Substitutions in a minibinder against endoribonuclease YbeY

A cysteine on a beta strand marks the binding site on this target, endoribonuclease YbeY from Mycoplasmatota. The binder is a 65-residue helical miniprotein. Every structure and every effect on binding described here is computed, not measured.

Target: MENNLNLCNQTNYRFRYKKDFQNILDEIALFFKEKLPLELDLNIVDNILIKKISKQYYKKDKETDVLSFPSELANMKNALGFFHIGEIFLNYEKVILQAKEYNHSLKREFCYLFTHGIIHLYGYDHVKENEAKEMNAIVESIMQKLNIKRRK

Starting binder: NAEIEALIRMAIRLQSRLEILARQIEESGGRDPELKRDFRRTRSLLRRILAFLGRYRREEQREEQ

This is the structural model for those sequences.
């Protein structure tokens, strides 16, 4: 069973973490014991585009690091024969700044936010403290299993 | 039908992604195998969605007879 990461890089930056993201998607499928191949749409975007998307869909005119949109097809997965989990927009420029601010490697910061975005698609909400702690625990367990370290 | 509309919206989004990827492939002179893979994966997903929509169309035509 092959899980598919449908990547579209809408920036002029080179995105180097496609294999790492594929490994994360595969690990998430195992963690949630998924029986159908996953389909995930990933967009690498800049500040300008993510502000447009955030303003259009959330009525917020702010830079953000990641936006996650749950799939409208999730309830049809058995009929379709695949589980489209949703669409993620990842802000390349914000990730670079955050990696510097947190003294993380670029790989760690990209992978952390991507994983976080997928866990959010599964219905976890970072607003409530208990759900935020559970969400972070899942993300950290996946990072650990894939040996994705903060600094190296 | 909400399911049909969701499938149509997804197909439109995937078509837009294919247009972006096709432009990127052209700009790279067709020499980036990762872009070609991304295009093929997106096209495969679109084709599966369109095939499913075609099943609905055939069901509707059969019921009208």
């Amino acid at each position: 069973m092959e899980n598919n990461l449908n990547l579209c890089n809408q920036t002029n930056y080179r995105f180097r973490y496609k294999k790492d993201f594929q490994n994360i998607l595969d690990e998430i499928a195992l963690f949630f014991k998924e029986k159908l191949p996953l389909e995930l749409d990933l967009n690498i975007v800049d500040n300008i585009l993510i502000k447009k998307i955030s303003k259009q869909y959330y009525k917020k005119d702010k830079e953000t690091d990641v936006l996650s949109f749950p799939s409208e097809l999730a309830n049809m997965k058995n009929a379709l024969g695949f589980f489209h989990i949703g669409e993620i927009f990842l802000n390349y420029e914000k990730v670079i700044l955050q990696a510097k601010e947190y003294n993380h490697s670029l790989k760690r910061e990209f992978c952390y936010l991507f994983t976080h975005g997928i866990i959010h698609l599964y219905g976890y909400d970072h607003v409530k403290e208990n759900e935020a702690k559970e969400m972070n625990a899942i993300v950290e367990s996946i990072m650990q299993k894939l040996n994705i370290k903060r600094r190296k | 039908n909400a399911e049909i509309e969701a499938l149509i919206r997804m197909a439109i989004r995937l078509q837009s992604r294919l247009e972006i990827l096709a432009r990127q492939i052209e700009e790279s002179g067709g020499r980036d195998p990762e872009l070609k893979r991304d295009f093929r994966r997106t096209r495969s997903l679109l084709r599966r969605i369109l095939a499913f929509l075609g099943r609905y169309r055939r069901e509707e035509q059969r019921e009208e007879q």

The binder's first helix runs from the target's Met76 and Leu73, past Glu87, to that cysteine, Cys8. Its second helix faces the target's Lys18, Glu39, Phe82 and Leu80. Each step modifies the running best, initially the starting binder, and is compared with it.

The first step pairs R13M with L21E. This variant may well bind far less tightly than the running best. Binder Arg13 forms a salt bridge with target Glu87, and binder Leu21 rests on target Cys8, both from the first helix. Methionine cannot keep the bridge, and glutamate puts a charge at a nonpolar contact. No reliable binding mode emerges, and either change could be responsible.

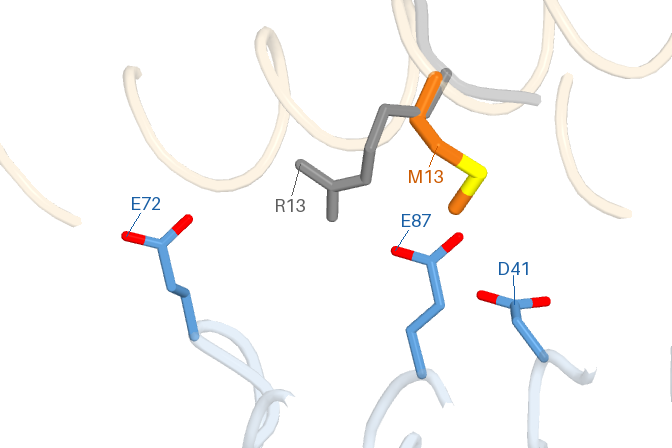
R13M near target Asp41, Glu72 and Glu87, with the old side chain gray, the new one orange and target residues blue. These views use one predicted model apiece and draw its polar contacts as dashes; the discussion ignores those that don't recur across predictions.

With L45S in place, the binder is predicted to underperform the running best by a wide margin. Leu45, on the binder's second helix, lies against target Glu39 and Phe82. Small, polar serine probably leaves that surface uncovered, and the complex cannot be modelled with confidence.

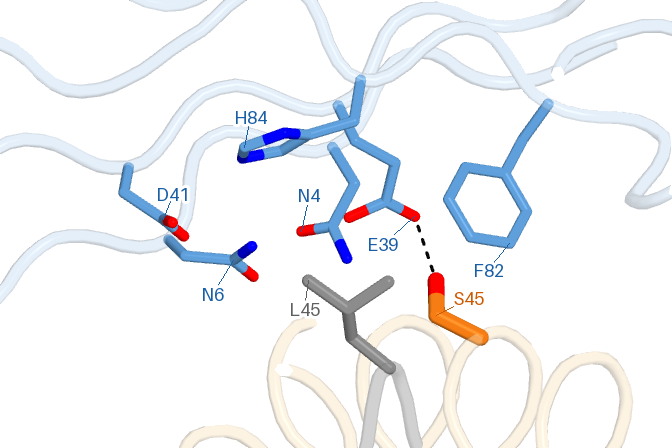
L45S near target Glu39, Asp41 and Phe82.

Owing to E3D, the modelled complex strengthens. Near the start of the binder's first helix, glutamate and the shorter aspartate both touch target Met76, so the contacts do not explain the gain. E3D is carried forward.

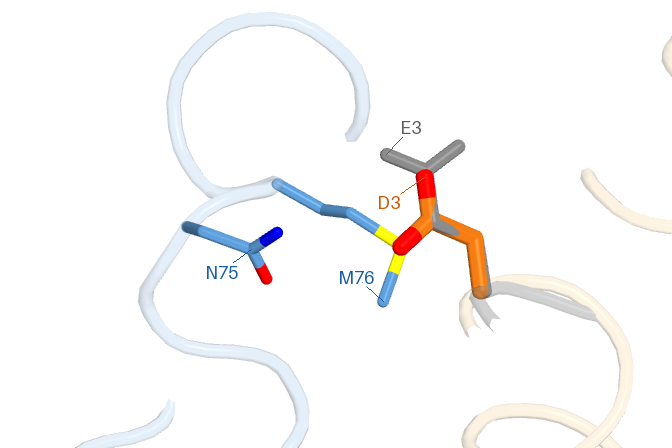
E3D beside target Asn75 and Met76.

When E34K and R48H go into the binder, predicted affinity falls steeply. On its second helix, Glu34 pairs with target Lys18, while Arg48 pairs with target Glu39 and leans on Phe82. Lysine would face a like charge, and histidine is shorter than arginine and mostly neutral. The variant finds no convincing placement, plausibly because these salt bridges are disrupted.

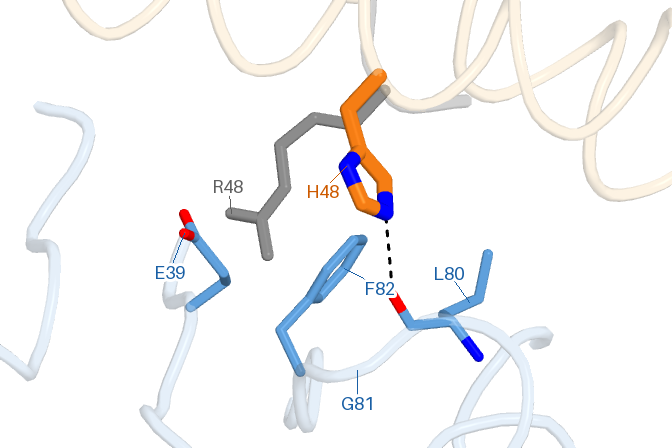
R48H near target Glu39, Leu80 and Phe82.

The variant with D38N and T42F should bind more tightly than the running best. Binder Asn38 trades aspartate's salt bridge with target Lys18 for a hydrogen bond and also meets target Leu7. One turn along the second helix, Thr42 only grazes target Asn6, whereas Phe42 spreads across Asn6, Leu7 and Cys8.

Binder Arg41 gains a hydrogen bond to target Asn4, and binder Arg17 settles against target Cys8 and Asn43 while losing its bond to the Asn6 backbone. The ring's broader coverage is a plausible benefit, though neither substitution is tested alone. Both are kept.

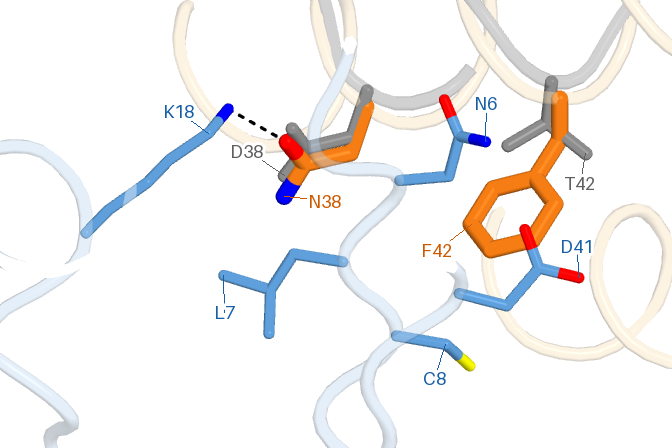
T42F and D38N with target Asn6, Leu7, Cys8 and Lys18.

The next step combines R17L and R37Y, and the variant may well bind much less tightly. From the binder's first helix, Arg17 touches target Cys8, hydrogen-bonds to Asn43 and forms a salt bridge with Glu87. Leucine can make neither polar interaction. Binder Arg37 has no lasting target contact, which makes position 17 the likelier cause, but the variant's placement is too uncertain to tell.

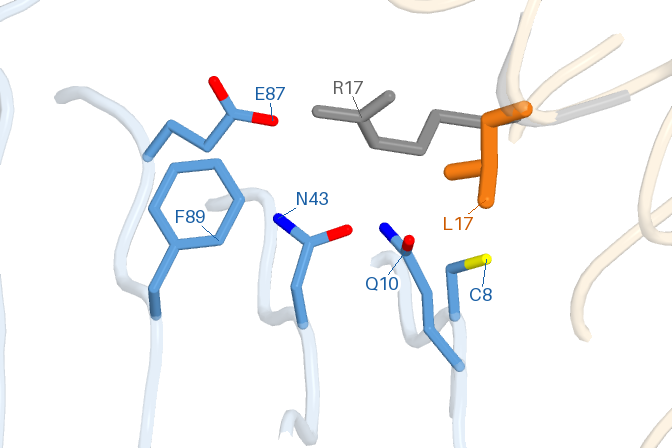
R17L, laid onto the earlier design's pose, near target Cys8, Asn43 and Glu87.

With R17N in place, the binder appears in the model to fall far behind the running best. Asparagine still touches target Cys8 but loses Asn43 and Glu87. This single substitution suggests that polarity is not enough here without arginine's reach and positive charge.

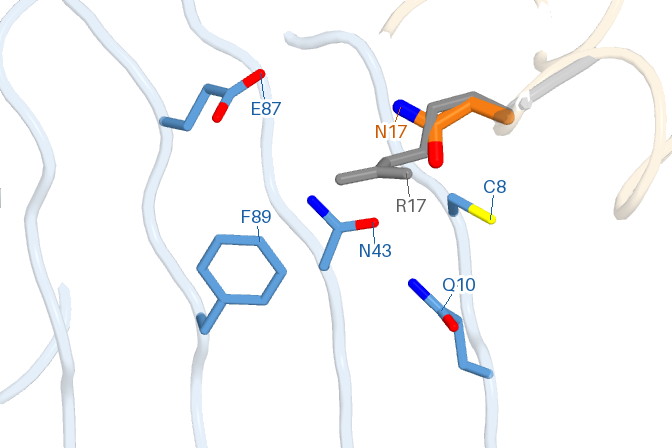
R17N with target Cys8, Asn43 and Glu87.

Owing to L45S, tried again on the current running best, the predicted complex weakens sharply. Leucine's contacts with target Glu39 and Phe82 again give way to an uncertain binding mode. The substitutions kept so far evidently do not compensate.

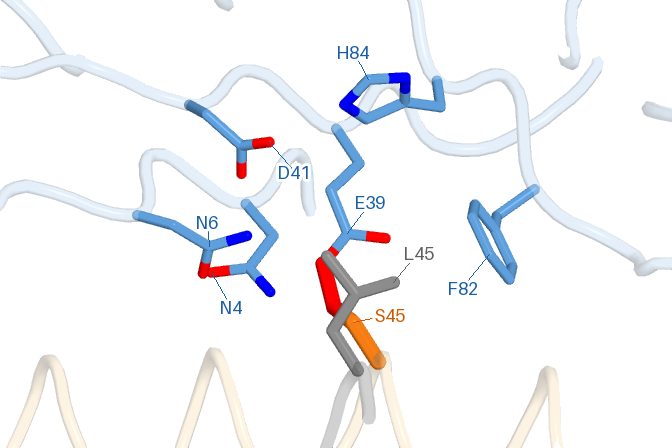
L45S near target Asn6, Glu39 and Phe82.

When R9Y and L45P go in together, computed affinity drops a long way. Tyrosine cannot replace the salt bridge from Arg9, on the binder's first helix, to target Glu72. Proline removes the leucine covering target Glu39 and Phe82 and tends to kink a helix. No dependable complex forms in the model, which fits the serine results, although R9Y may contribute.

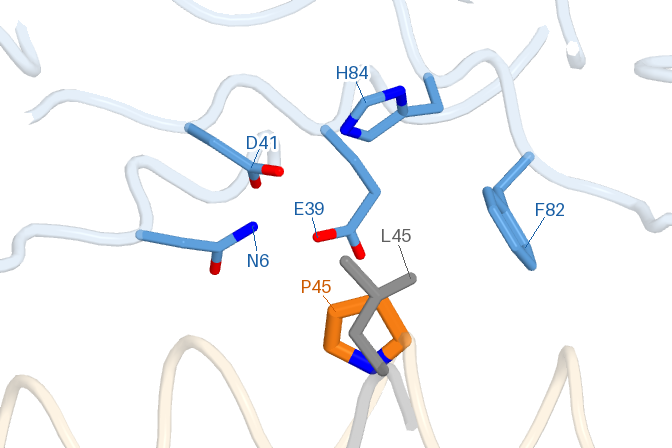
L45P, laid onto the earlier design's pose, near target Glu39 and Phe82.

The M10Q variant should bind far less tightly than the running best. Met10, on the binder's first helix, nestles against target Leu73 and His84, and with glutamine the binder has no reliable placement. The two side chains are similar in length, so burying a polar amide is the likely problem.

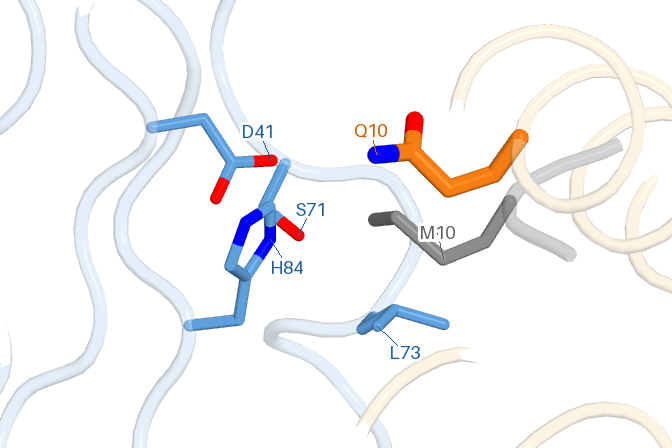
M10Q near target Leu73 and His84.

Taken together, R17Q and N38S may well leave the binder holding the target much less tightly. Binder Gln17 only brushes target Cys8 and Asn43, and the bridge to Glu87 is gone. Binder Ser38 bonds to the backbone of target Leu7 but gives up Lys18. New contacts from binder Leu7 to target Leu80 and binder Leu21 to target Cys8 do not make up the difference. The result fits a need for Arg17, though serine may share the blame.

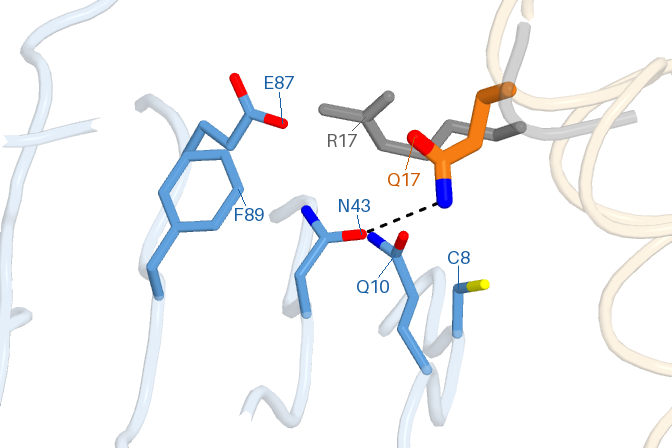
R17Q with target Cys8, Asn43 and Glu87.

With R17W and I49V in place, the binder is predicted to trail the running best by far. Tryptophan offers bulk but no charge for target Glu87. Ile49, on the binder's second helix, only skims target Leu73 and Phe82, so trimming it seems the lesser change. The model cannot place this variant confidently.

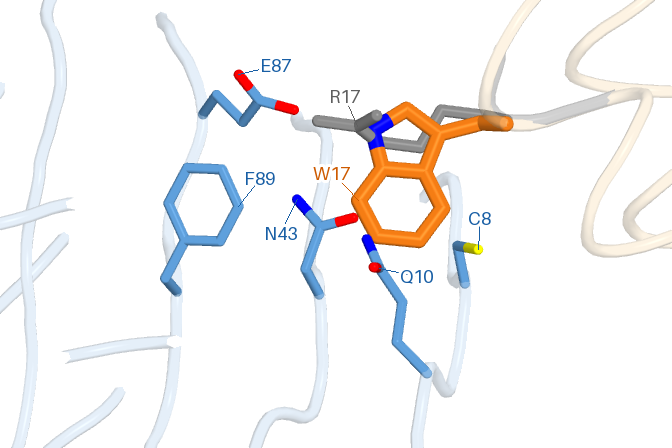
R17W, laid onto the earlier design's pose, near target Cys8, Asn43 and Glu87.

Owing to M10L and R41S, the modelled complex strengthens. Binder Leu10 keeps methionine's contacts with target Leu73 and His84, consistent with a hydrophobic requirement. On the second helix, binder Arg41 forms a salt bridge with target Glu2 and a hydrogen bond with Asn4, but sits near the positive Lys18. Ser41 instead fits against target Asn6 and hydrogen-bonds to it.

Binder Leu7 shifts from target Met76 to Leu80, binder Phe52 picks up Met76, and binder Arg48 leaves target Phe82. Relief of charge repulsion may help, but the credit cannot be divided. Both substitutions are carried forward.

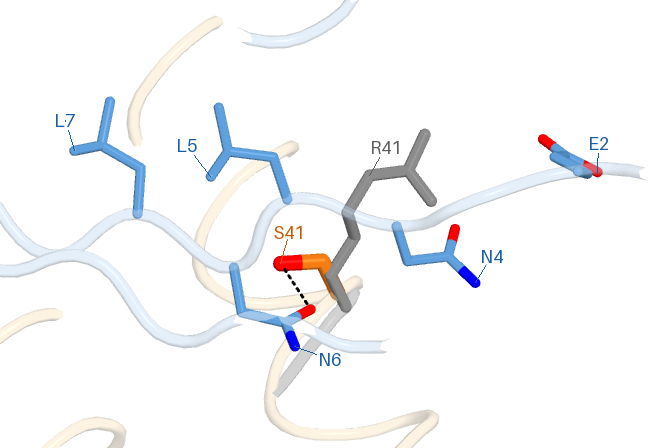
R41S with target Glu2, Asn4 and Asn6.

When D3E and L7M go into the binder, predicted affinity roughly holds. In the running best, Asp3 now hydrogen-bonds to target Asn75, while Glu3 keeps only the Met76 contact. On the same helix, Met7 retains leucine's contact with target Leu73 but not Leu80, and binder Leu10 slips off Leu73. Binder Arg48 and Ile49 gain contact with target Phe82, perhaps offsetting these losses. The running best stays.

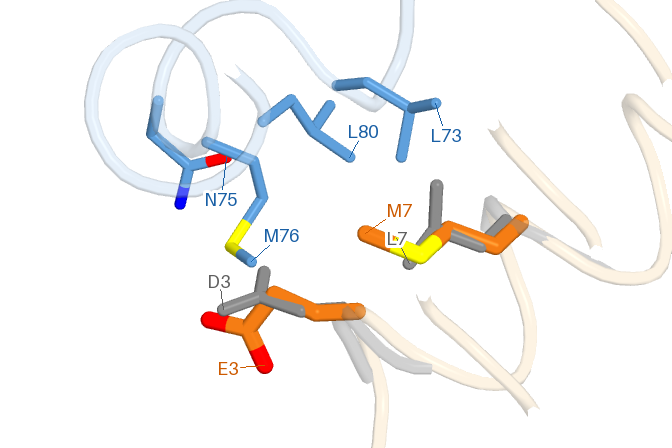
L7M and D3E with target Leu73, Asn75, Met76 and Leu80.

The variant with R9Q and I20V should bind less tightly than the running best. Binder Gln9 loses the salt bridge to target Glu72 and finds no stable partner, and binder Ala6 also parts from Glu72. Further along the first helix, Val20 keeps isoleucine's contact with target Cys8 but no longer reaches Gln10. Either loss could account for the decline.

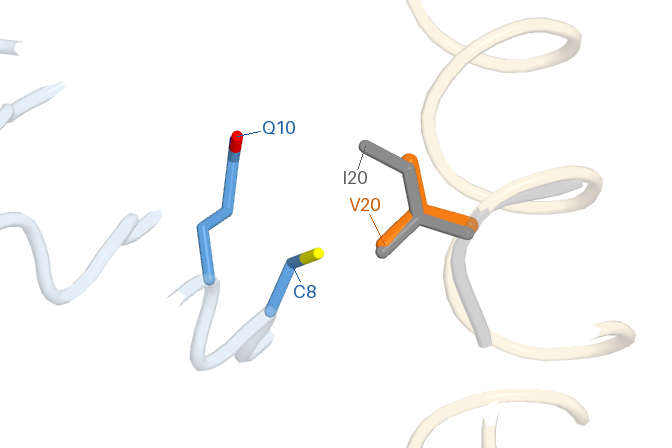
I20V with target Cys8 and Gln10.

Taken alone, L7H may well make the binder hold the target far less tightly. Histidine still touches target Leu73 and exchanges Leu80 for Met76, while binder Arg48 regains target Phe82. These contacts hardly explain so large a drop. Since methionine is tolerated alongside D3E, a polar ring probably suits this greasy patch poorly.

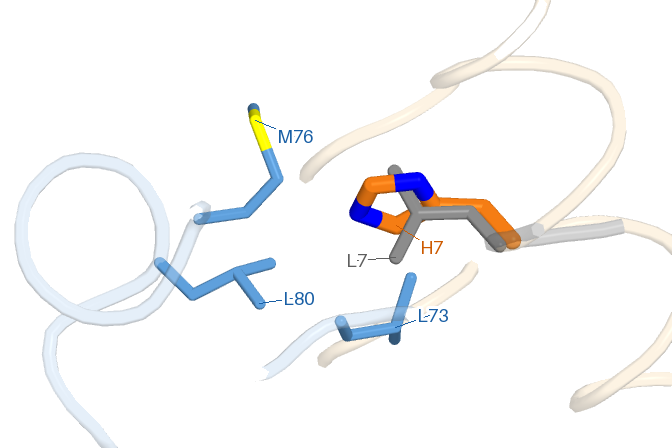
L7H with target Leu73, Met76 and Leu80.

With N38R and F42H in place, the binder is expected to underperform the running best greatly. Arginine would put a positive charge where binder Asn38 bonds to target Lys18. Histidine puts a smaller, polar ring where binder Phe42 covers target Asn6, Leu7, Cys8 and Asp41. Both changes look unfavorable, and no trustworthy binding mode remains.

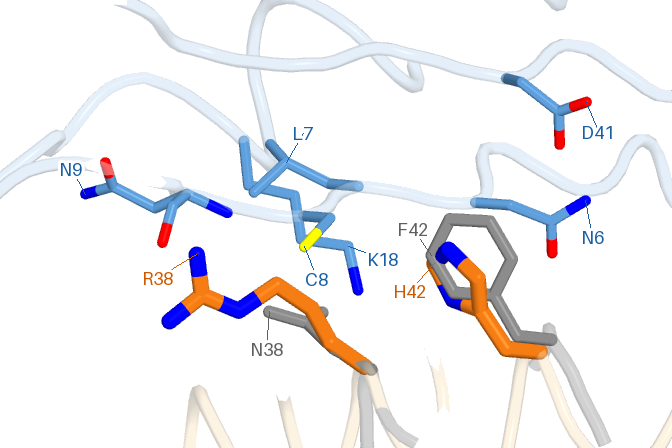
F42H and N38R near target Asn6, Leu7, Cys8 and Lys18.

The best design overall carries E3D, M10L, D38N, R41S and T42F. It is predicted to bind far better than the starting binder, with a confidently modelled interface.

Final binder: NADIEALIRLAIRLQSRLEILARQIEESGGRDPELKRNFRSFRSLLRRILAFLGRYRREEQREEQ

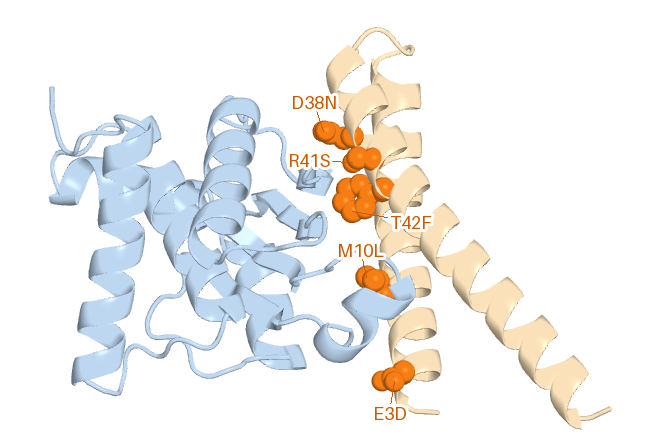
The final complex, with the target pale blue, the binder pale orange and side chains that differ from the start as orange spheres.

Against this target, the predictions favor an arginine at binder position 17, reaching target Asn43 and Glu87, and hydrophobic side chains at binder positions 7, 10 and 45. That means leucine or perhaps methionine at 7 against target Leu73, leucine or methionine at 10 against Leu73 and His84, and leucine at 45 against Glu39 and Phe82. Aspartate has the edge at binder position 3.

From substitutions made in pairs, the predictions less certainly favor binder Phe42 over the target's Cys8 strand, Ile20 beside Cys8 and Gln10, and neutral, polar Asn38 and Ser41. They also favor keeping the salt bridges from binder Arg9, Arg13, Glu34 and Arg48 to target Glu72, Glu87, Lys18 and Glu39, respectively. The changes to avoid are replacing binder Arg17, putting polar side chains at the hydrophobic positions and, probably, placing proline within the second helix or positive charge near target Lys18.